# Side-chain variants of a nanobody against a MarR family regulator

The starting design was a nanobody set against a bacterial MarR family transcriptional regulator, with CDR2 and CDR3 spread over a surface of helices, strands and a connecting loop.

Target sequence: MKNAKQSRCVIGIKGQTPDPDYPVDIWFDSLKSVANVLSKENQELLKVIAEQQPQSVTELAALTGRAVSNVSRTLKTLGKYSLVEMQSTKTMLRPTVIHQEFLVVVNNDK

Starting nanobody: AVQLQASGGGFVQPGGSLRLSCAASGFTLDDYLVGWFRQAPGKEREFVSYILDVVNVIYYEDSVKGRFTISRDNSKNTVYLQMNSLRAEDTATYYCAAQDDLYSLYDEDNYDYWGQGTQVTVSS

A model of the two together, with the target as the first chain:
């Protein structure tokens, strides 16, 4: 079954006035939290998931040279923001990415 | 101290229902994978279901699928197992367990915290 994936994720900062031309998909508490979640390292992880399609968290850890505990925590954080999905089987979780492109809208107006 | 407490077991007739609870103290279950296991006397412990709410993952062993529902209440730091259409073969001591990492989800050796069991008996 084919899924319609949004190609661009629009990110807004909580407490700022939304721009009607850029409807926000995900709200973050601060620009600092956006930078932490979409760090260069985490963006590289999303790229590996999209391009290499690992079949498990353990395989993803091996592909990236990161400890399973580190990848697990990162995937949970990314999942909290709906940036990855996980498909479960009897024995393992398979990560998939939802978005590869991000637009961060910062509006300091009222 | 980190603890899990399984509760809600009891006696029920076939076709009946019970709801088990797995309450955590000393840590927050939000980011943990929580699994239910069961063990009948003289048998090996077997997997029943798991939930990892933060990534919206739920899985059921085939023998309970459609009859059991796992869920989470974050405000109470508790995971539930709703057991409907109970059968005699569901009779067992039920255990909940939690793991922080996302290793093999079926392997009980990967679960770091275990609750004491709660007895479920399904009998006429």
């Amino acid at each position: 079954m084919k899924n319609a994936k949004q190609s661009r994720c629009v990110i807004g900062i909580k407490g700022q006035t939304p721009d009607p031309d850029y409807p926000v998909d995900i709200w973050f508490d601060s620009l600092k939290s956006v930078a932490n979640v979409l760090s260069k390292e985490n963006q590289e992880l999303l790229k590996v998931i999209a391009e290499q399609q690992p079949q498990s968290v353990t395989e993803l850890a091996a592909l990236t040279g990161r400890a399973v505990s580190n990848v697990s925590r990162t995937l949970k954080t990314l999942g909290k923001y709906s940036l990855v999905e996980m498909q479960s089987t009897k024995t393992m979780l398979r990560p998939t990415v939802i978005h590869q492109e991000f637009l961060v809208v910062v509006n300091n107006d009222k | 101290a980190v603890q899990l407490q399984a509760s809600g077991g009891g006696f029920v007739q076939p076709g009946g229902s019970l709801r088990l609870s797995c309450a955590a103290s000393g840590f927050t279950l939000d980011d943990y994978l929580v699994g239910w296991f069961r063990q009948a006397p003289g048998k090996e412990r077997e997997f029943v279901s798991y939930i990892l709410d933060v990534v919206n993952v739920i899985y059921y062993e085939d023998s309970v699928k459609g009859r059991f529902t796992i869920s989470r209440d974050n405000s109470k730091n508790t995971v539930y197992l709703q057991m409907n259409s109970l059968r005699a073969e569901d009779t067992a001591t039920y255990y909940c367990a939690a793991q922080d990492d996302l290793y093999s989800l079926y392997d009980e050796d990967n679960y770091d915290y275990w609750g004491q069991g709660t007895q479920v008996t399904v009998s006429s």

Every structure here was modelled, and each effect on binding reflects a computed interface score rather than a measurement. Numbering is sequential along each chain, not by an antibody scheme, and residues are the nanobody's unless assigned to the target.

In CDR2, V54 lay against target K76 and K80, V55 and V57 covered target M86, and Y50 and Y59 met the stretch from target S88 to K90. In CDR3, L102 sat among target V57, S72, K76 and L93, while L105 paired its backbone with that of target T91. D100 and framework residue E61 formed salt bridges with target K76 and K90, respectively.

## V55L/N56R

The CDR2 pair V55L/N56R gave a better predicted binder and became the current lead. Leucine kept valine's contact with target M86 and also reached target K76. Arginine hydrogen-bonded to the backbone of target G79, where asparagine had found no steady partner. Longer reach plausibly helped, though either substitution could have been responsible.

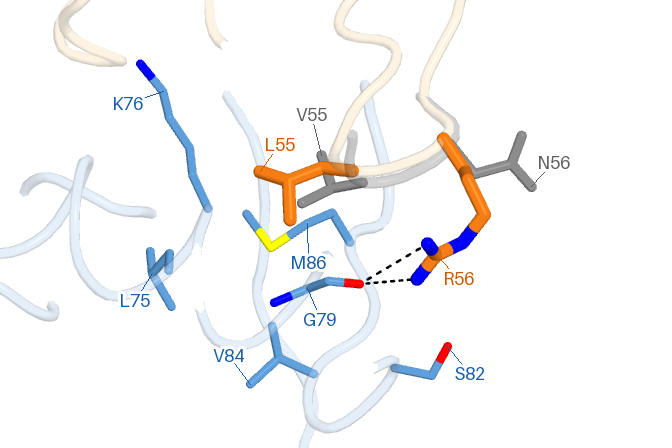
V55L/N56R near target K76, G79 and M86, with old side chains gray, new ones orange and target residues blue. Only one of the repeated predictions is pictured each time, with dashes for its possible hydrogen bonds; the text follows the consensus of the predictions, so the two can differ.

## V54L/L55Y

V54L/L55Y left predicted binding about the same, and the lead was kept. L54 touched target K76 and K80, as valine had. Y55 spread across target G79, V84, E85 and M86 and hydrogen-bonded to the backbone of target L75. These gains may have been offset by the loss of hydrogen bonds from R56 to target G79 and from I58 to target S88.

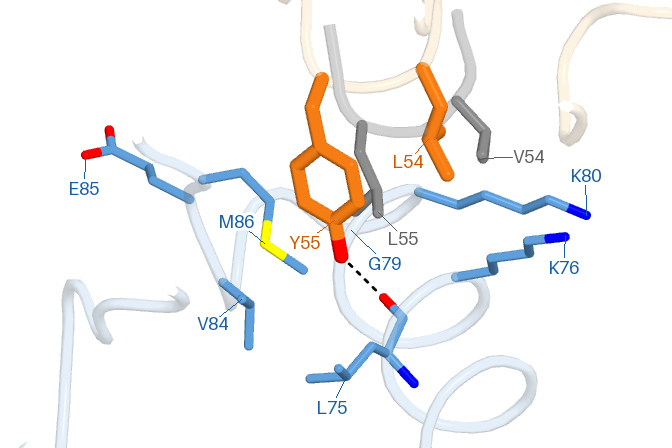
V54L/L55Y beside target L75, K76, K80 and M86.

## Y103K

In CDR3, Y103K scored level with the current lead and was set aside. Lysine leaned on target V68 as tyrosine had, suggesting that an aliphatic stem could stand in for the ring. Elsewhere, I58 lost its hydrogen bond to target S88, and D100 its salt bridge to target K76.

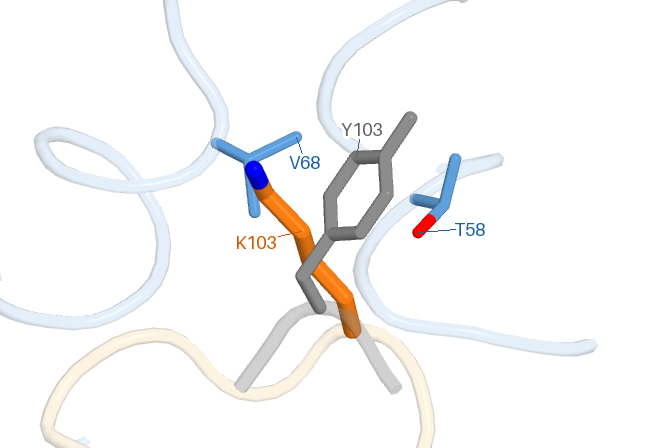
Y103K with target T58 and V68.

## V54E/S104H

The V54E/S104H design was predicted to bind more weakly. Glutamate stayed against target K80 but gave up valine's contact with target K76, and the D100 salt bridge disappeared. Histidine, like serine, only grazed target T91. Position 54 may favor nonpolar contact with the lysine stems over a complementary charge, although it was not changed alone.

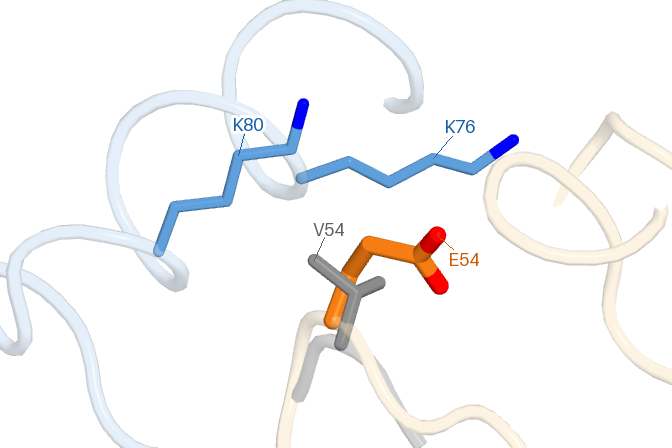
V54E next to target K76 and K80.

## L52T/Y59S

L52T/Y59S, both in CDR2, was far inferior by the score. The Y59 ring had rested on target T89 and K90, whereas serine scarcely reached target S88. Threonine lost leucine's marginal contact with target L93. Y50 also traded its hydrogen bond to the target T89 backbone for one to target S88. Removing a broad aromatic surface from the loop seemed the likeliest cost.

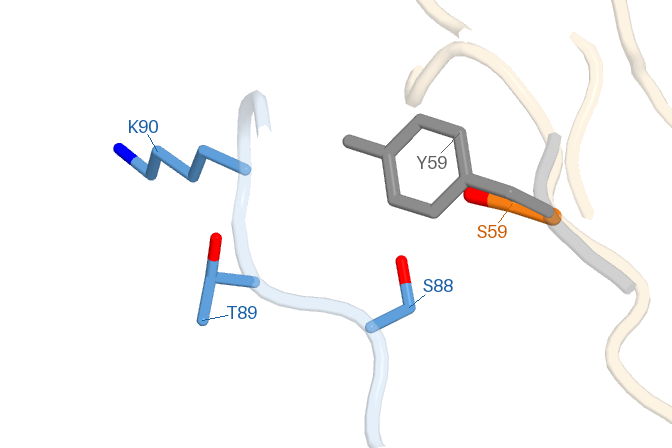
Y59S beside target S88, T89 and K90.

## V54A/L55G

Shortening both side chains with V54A/L55G produced a poorer predicted binder. Alanine touched target K76 and G79 but no longer K80. Glycine made a backbone hydrogen bond to target G79, while R56 lost its own. The new bond apparently could not replace the nonpolar surface removed, including leucine's cover over target K76 and M86.

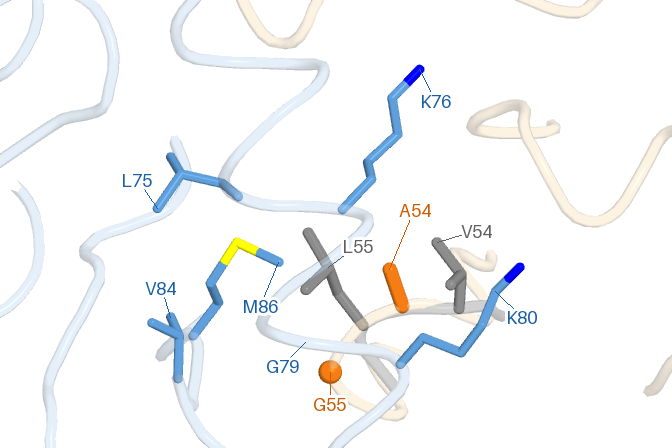
V54A/L55G among target K76, G79, K80 and M86.

## D100Q

D100Q in CDR3 was predicted to bind more tightly and joined V55L/N56R in the current lead. Glutamine kept the backbone hydrogen bond to target K76 but gave up the salt bridge, and D31 in CDR1 settled against that lysine. An exposed salt bridge can be worth little once desolvation is paid for, but the contacts did not clearly explain the gain.

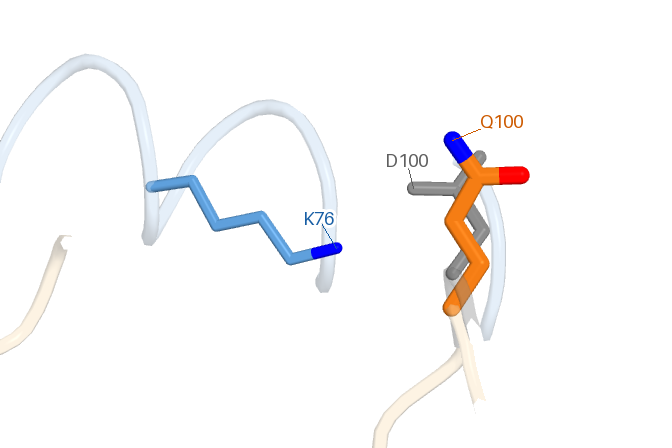
D100Q with target K76.

## R56G/S104Y

Against this new lead, R56G/S104Y was inferior by the score. Glycine removed the arginine's hydrogen bond to the target G79 backbone. Tyrosine lay against target M92, which serine had only brushed. The lost bond or a more flexible CDR2 may have outweighed that added contact.

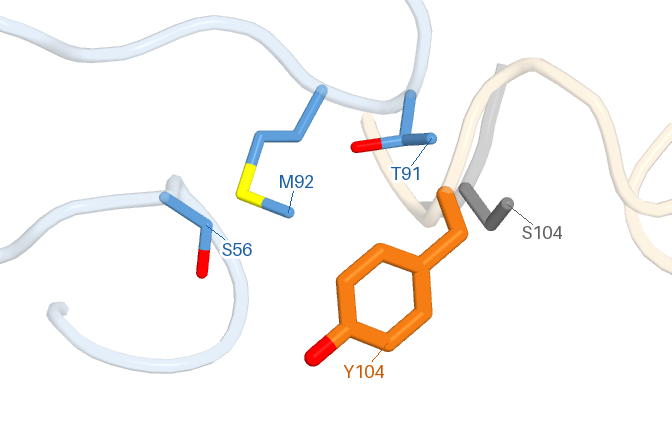
S104Y near target S56, T91 and M92.

## Q100E/Y103R

The score hardly moved with Q100E/Y103R, so the lead stood. E100 retained the backbone hydrogen bond to target K76, R103 took over tyrosine's contact with target V68, and D31 gained a salt bridge to target K80. Since an acid was tolerated here, the earlier gain at position 100 may have owed more to side-chain length than to charge.

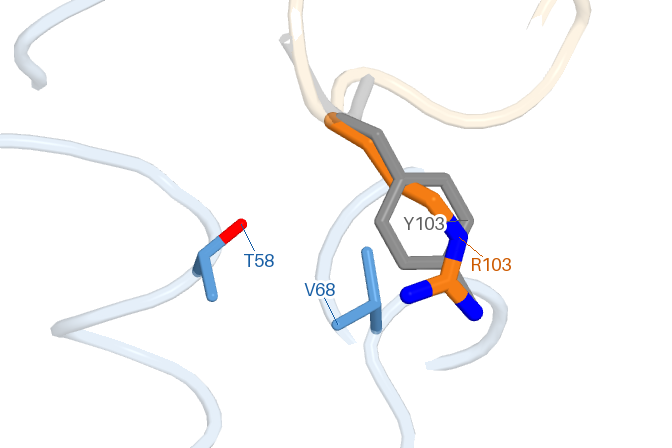
Y103R beside target T58 and V68.

## V57I/Y103I

V57I/Y103I made a poorer predicted binder. Both isoleucines kept their predecessors' partners, target M86 and L93 for I57 and target V68 for I103. However, L102 lost its contact with target V57 and its backbone hydrogen bond to target S72, which bonded to D101 instead. One or both branched side chains may have disturbed the seating of CDR3.

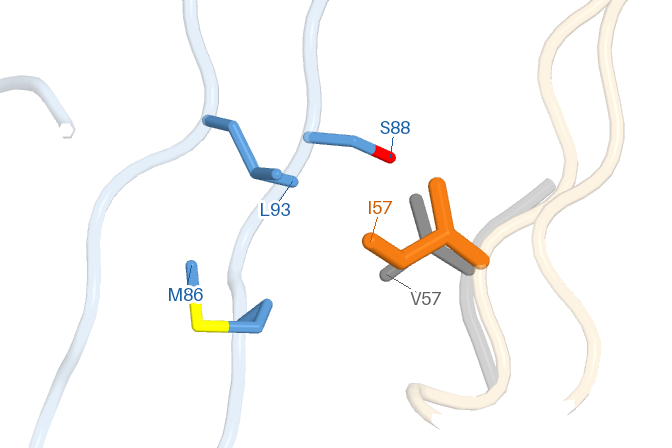
V57I with target M86, S88 and L93.

## Y50L/V57I

Weaker binding was also predicted for Y50L/V57I. Tyrosine had lain against target S88 and L93, but leucine made no lasting contact. I57 still touched target M86 and L93, while L102 slipped from target K76. Both designs containing I57 had thus lost some L102 contact, consistent with crowding.

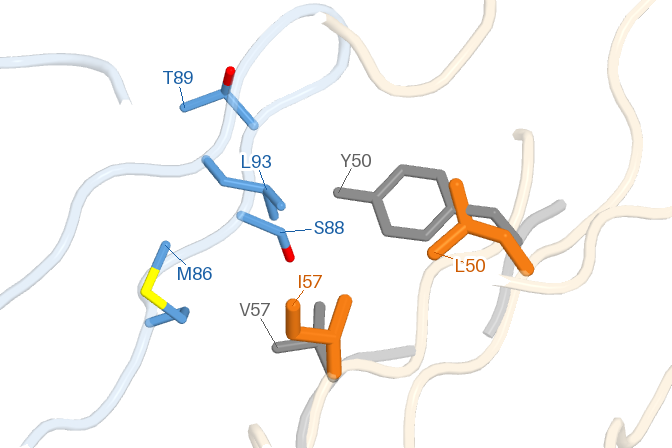
Y50L/V57I near target M86, S88, T89 and L93.

## Y50L/V57A

Y50L/V57A came out roughly even with the current lead and was not retained. L50 again lacked a steady partner, and alanine reached target M86 but not L93. L55 gained contacts with target L75 and V84 and a backbone hydrogen bond to target M86, perhaps balancing losses at L102 and L105. With L50 present, alanine therefore suited position 57 better than isoleucine did.

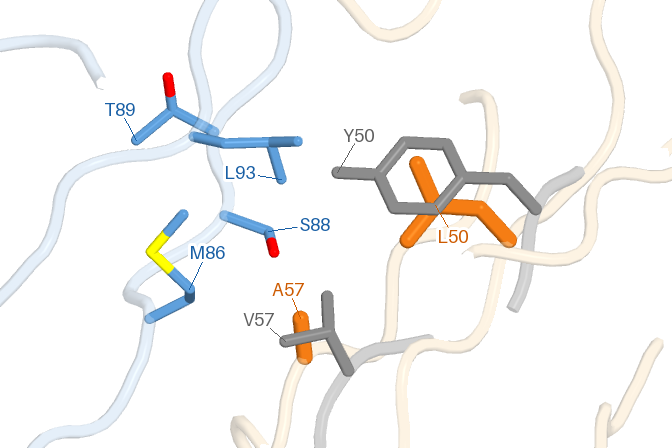
Y50L/V57A near target M86, S88, T89 and L93.

## L102I/Y106W

The CDR3 pair L102I/Y106W was inferior by the score. Isoleucine preserved all of leucine's partners, including the backbone hydrogen bond to target S72. Tryptophan remained on target T91 but lost tyrosine's contact with target K90. Either the larger ring or the altered branching at position 102 could have fitted less well.

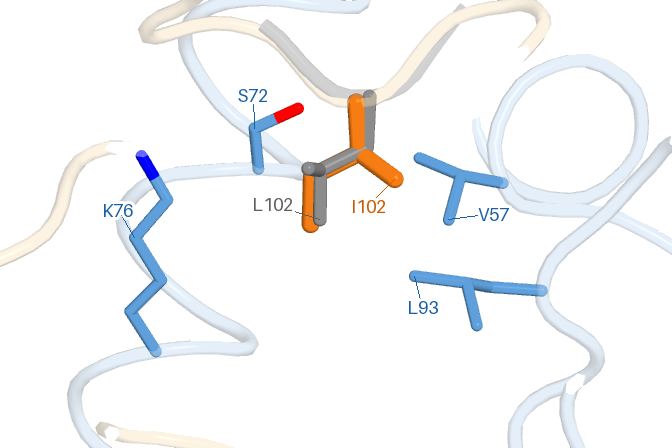
L102I among target V57, S72, K76 and L93.

## D31Q/Y59Q

With D31Q/Y59Q, the nanobody was predicted to bind more weakly. Q31 held the backbone hydrogen bond to target K76 but no longer nestled against it, and L102 also left that lysine. Q59 replaced the ring's contacts at target S88 and K90 with hydrogen bonding to the serine. As with Y59S, a polar side chain seemed a poor exchange for the ring, though neither was tested alone.

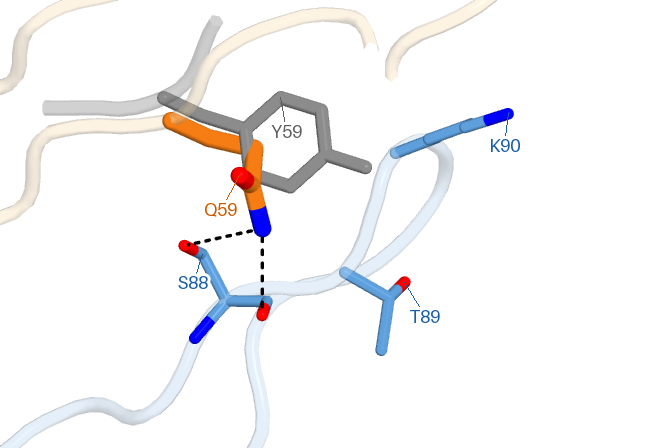
Y59Q beside target S88, T89 and K90.

## S104I

S104I made no appreciable difference to the score and was not carried forward. Like serine, isoleucine only skimmed target T91 and M92. The position probably lay too near the rim for extra hydrophobic surface to be usefully buried.

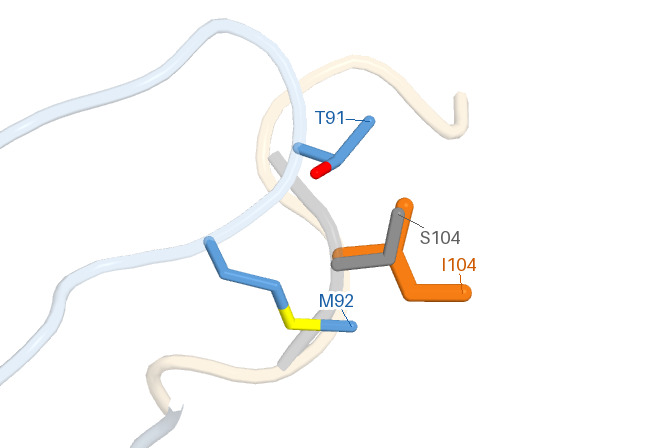
S104I with target T91 and M92.

## L102G/Y106F

L102G/Y106F was a much poorer predicted binder. Leucine had filled the space between target V57, S72, K76 and L93. Glycine made only glancing contact with target V57, T58 and V68, and the backbone hydrogen bond to target S72 was gone. Phenylalanine kept tyrosine's contacts with target K90 and T91, so the emptied pocket was the more probable cause.

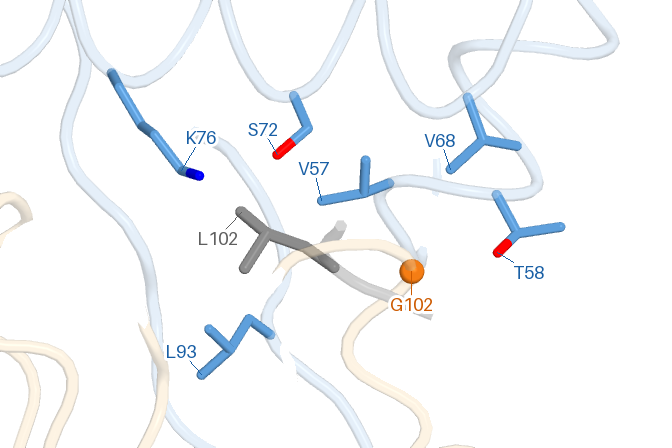
L102G with target V57, V68, S72, K76 and L93.

## D101R

The single CDR3 substitution D101R was predicted to bind far more weakly. Aspartate had sat against target S69, whereas R101 made a backbone hydrogen bond to target S72, and L55 came away from target K76. These modest shifts did not account for so large a drop. A long cationic side chain may have been unwelcome through its bulk, or through its charge at a lysine-rich site.

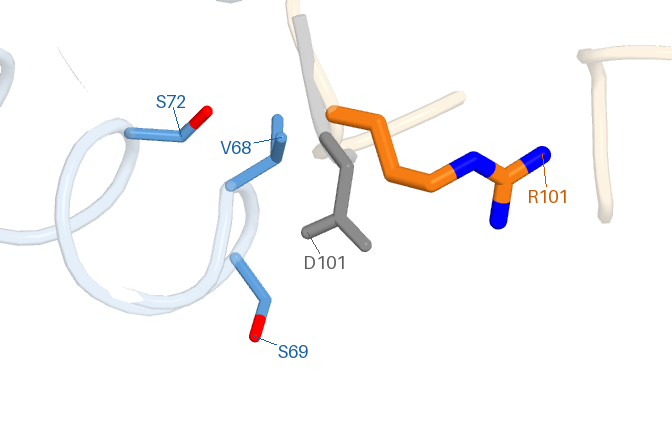
D101R near target V68, S69 and S72.

## Y103K/Y106S

Y103K/Y106S was superior by the score and became the current lead. K103 maintained the contact with target V68. Where Y106 had lain across target K90 and T91, serine stayed against the lysine and hydrogen-bonded to its backbone through both main chain and hydroxyl. Framework F47 also met target K90, and V57 and I58 engaged target S88. Y103K had been neutral on an earlier lead, which suggested, without proving, that the small serine let the target loop draw closer.

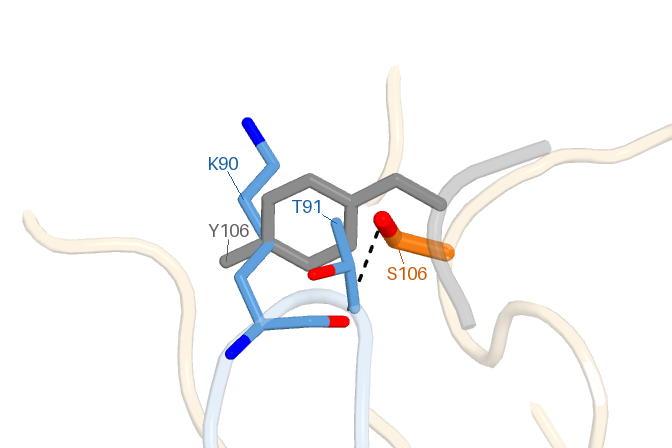
Y106S beside target K90 and T91.

## V55L/N56R/D100Q/Y103K/Y106S

The best design overall carried these five substitutions. It was a far better predicted binder than the start, and its interface was modelled with confidence.

Final nanobody: AVQLQASGGGFVQPGGSLRLSCAASGFTLDDYLVGWFRQAPGKEREFVSYILDVLRVIYYEDSVKGRFTISRDNSKNTVYLQMNSLRAEDTATYYCAAQQDLKSLSDEDNYDYWGQGTQVTVSS

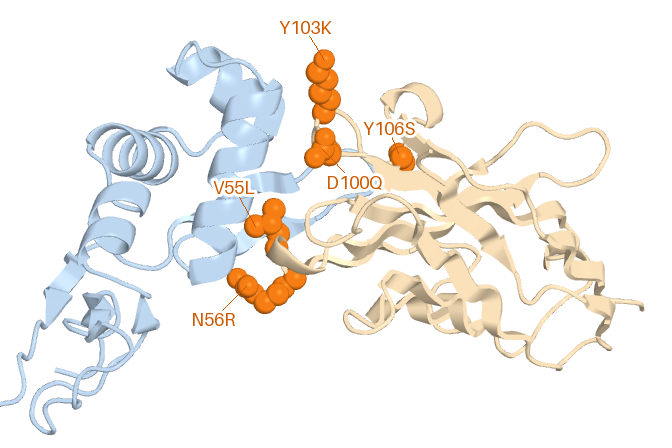
The whole final complex, with the target pale blue, the nanobody pale orange and side chains that differ from the start as orange spheres.

On the helical side, the predictions favored leucine at position 102, filling the pocket bounded by target V57, S72, K76 and L93, with aspartate at 101 and glutamine over aspartate at 100. In CDR2 they favored nonpolar bulk at 54 and 55 against target K76, K80 and M86, an arginine at 56 reaching the target G79 backbone, and a compact residue at 57. Along target S88 to T91, the preferred arrangement combined an aromatic ring at 59 with backbone pairing by L105 and a serine at 106.

Position 103 accepted tyrosine, lysine or arginine, and 104 offered little to gain. By the score, the clearest thing to avoid was arginine at 101. Paired substitutions also argued against glycine at 102, 55 or 56, glutamate at 54, isoleucine at 57, and replacing the ring at 59 with a smaller polar side chain.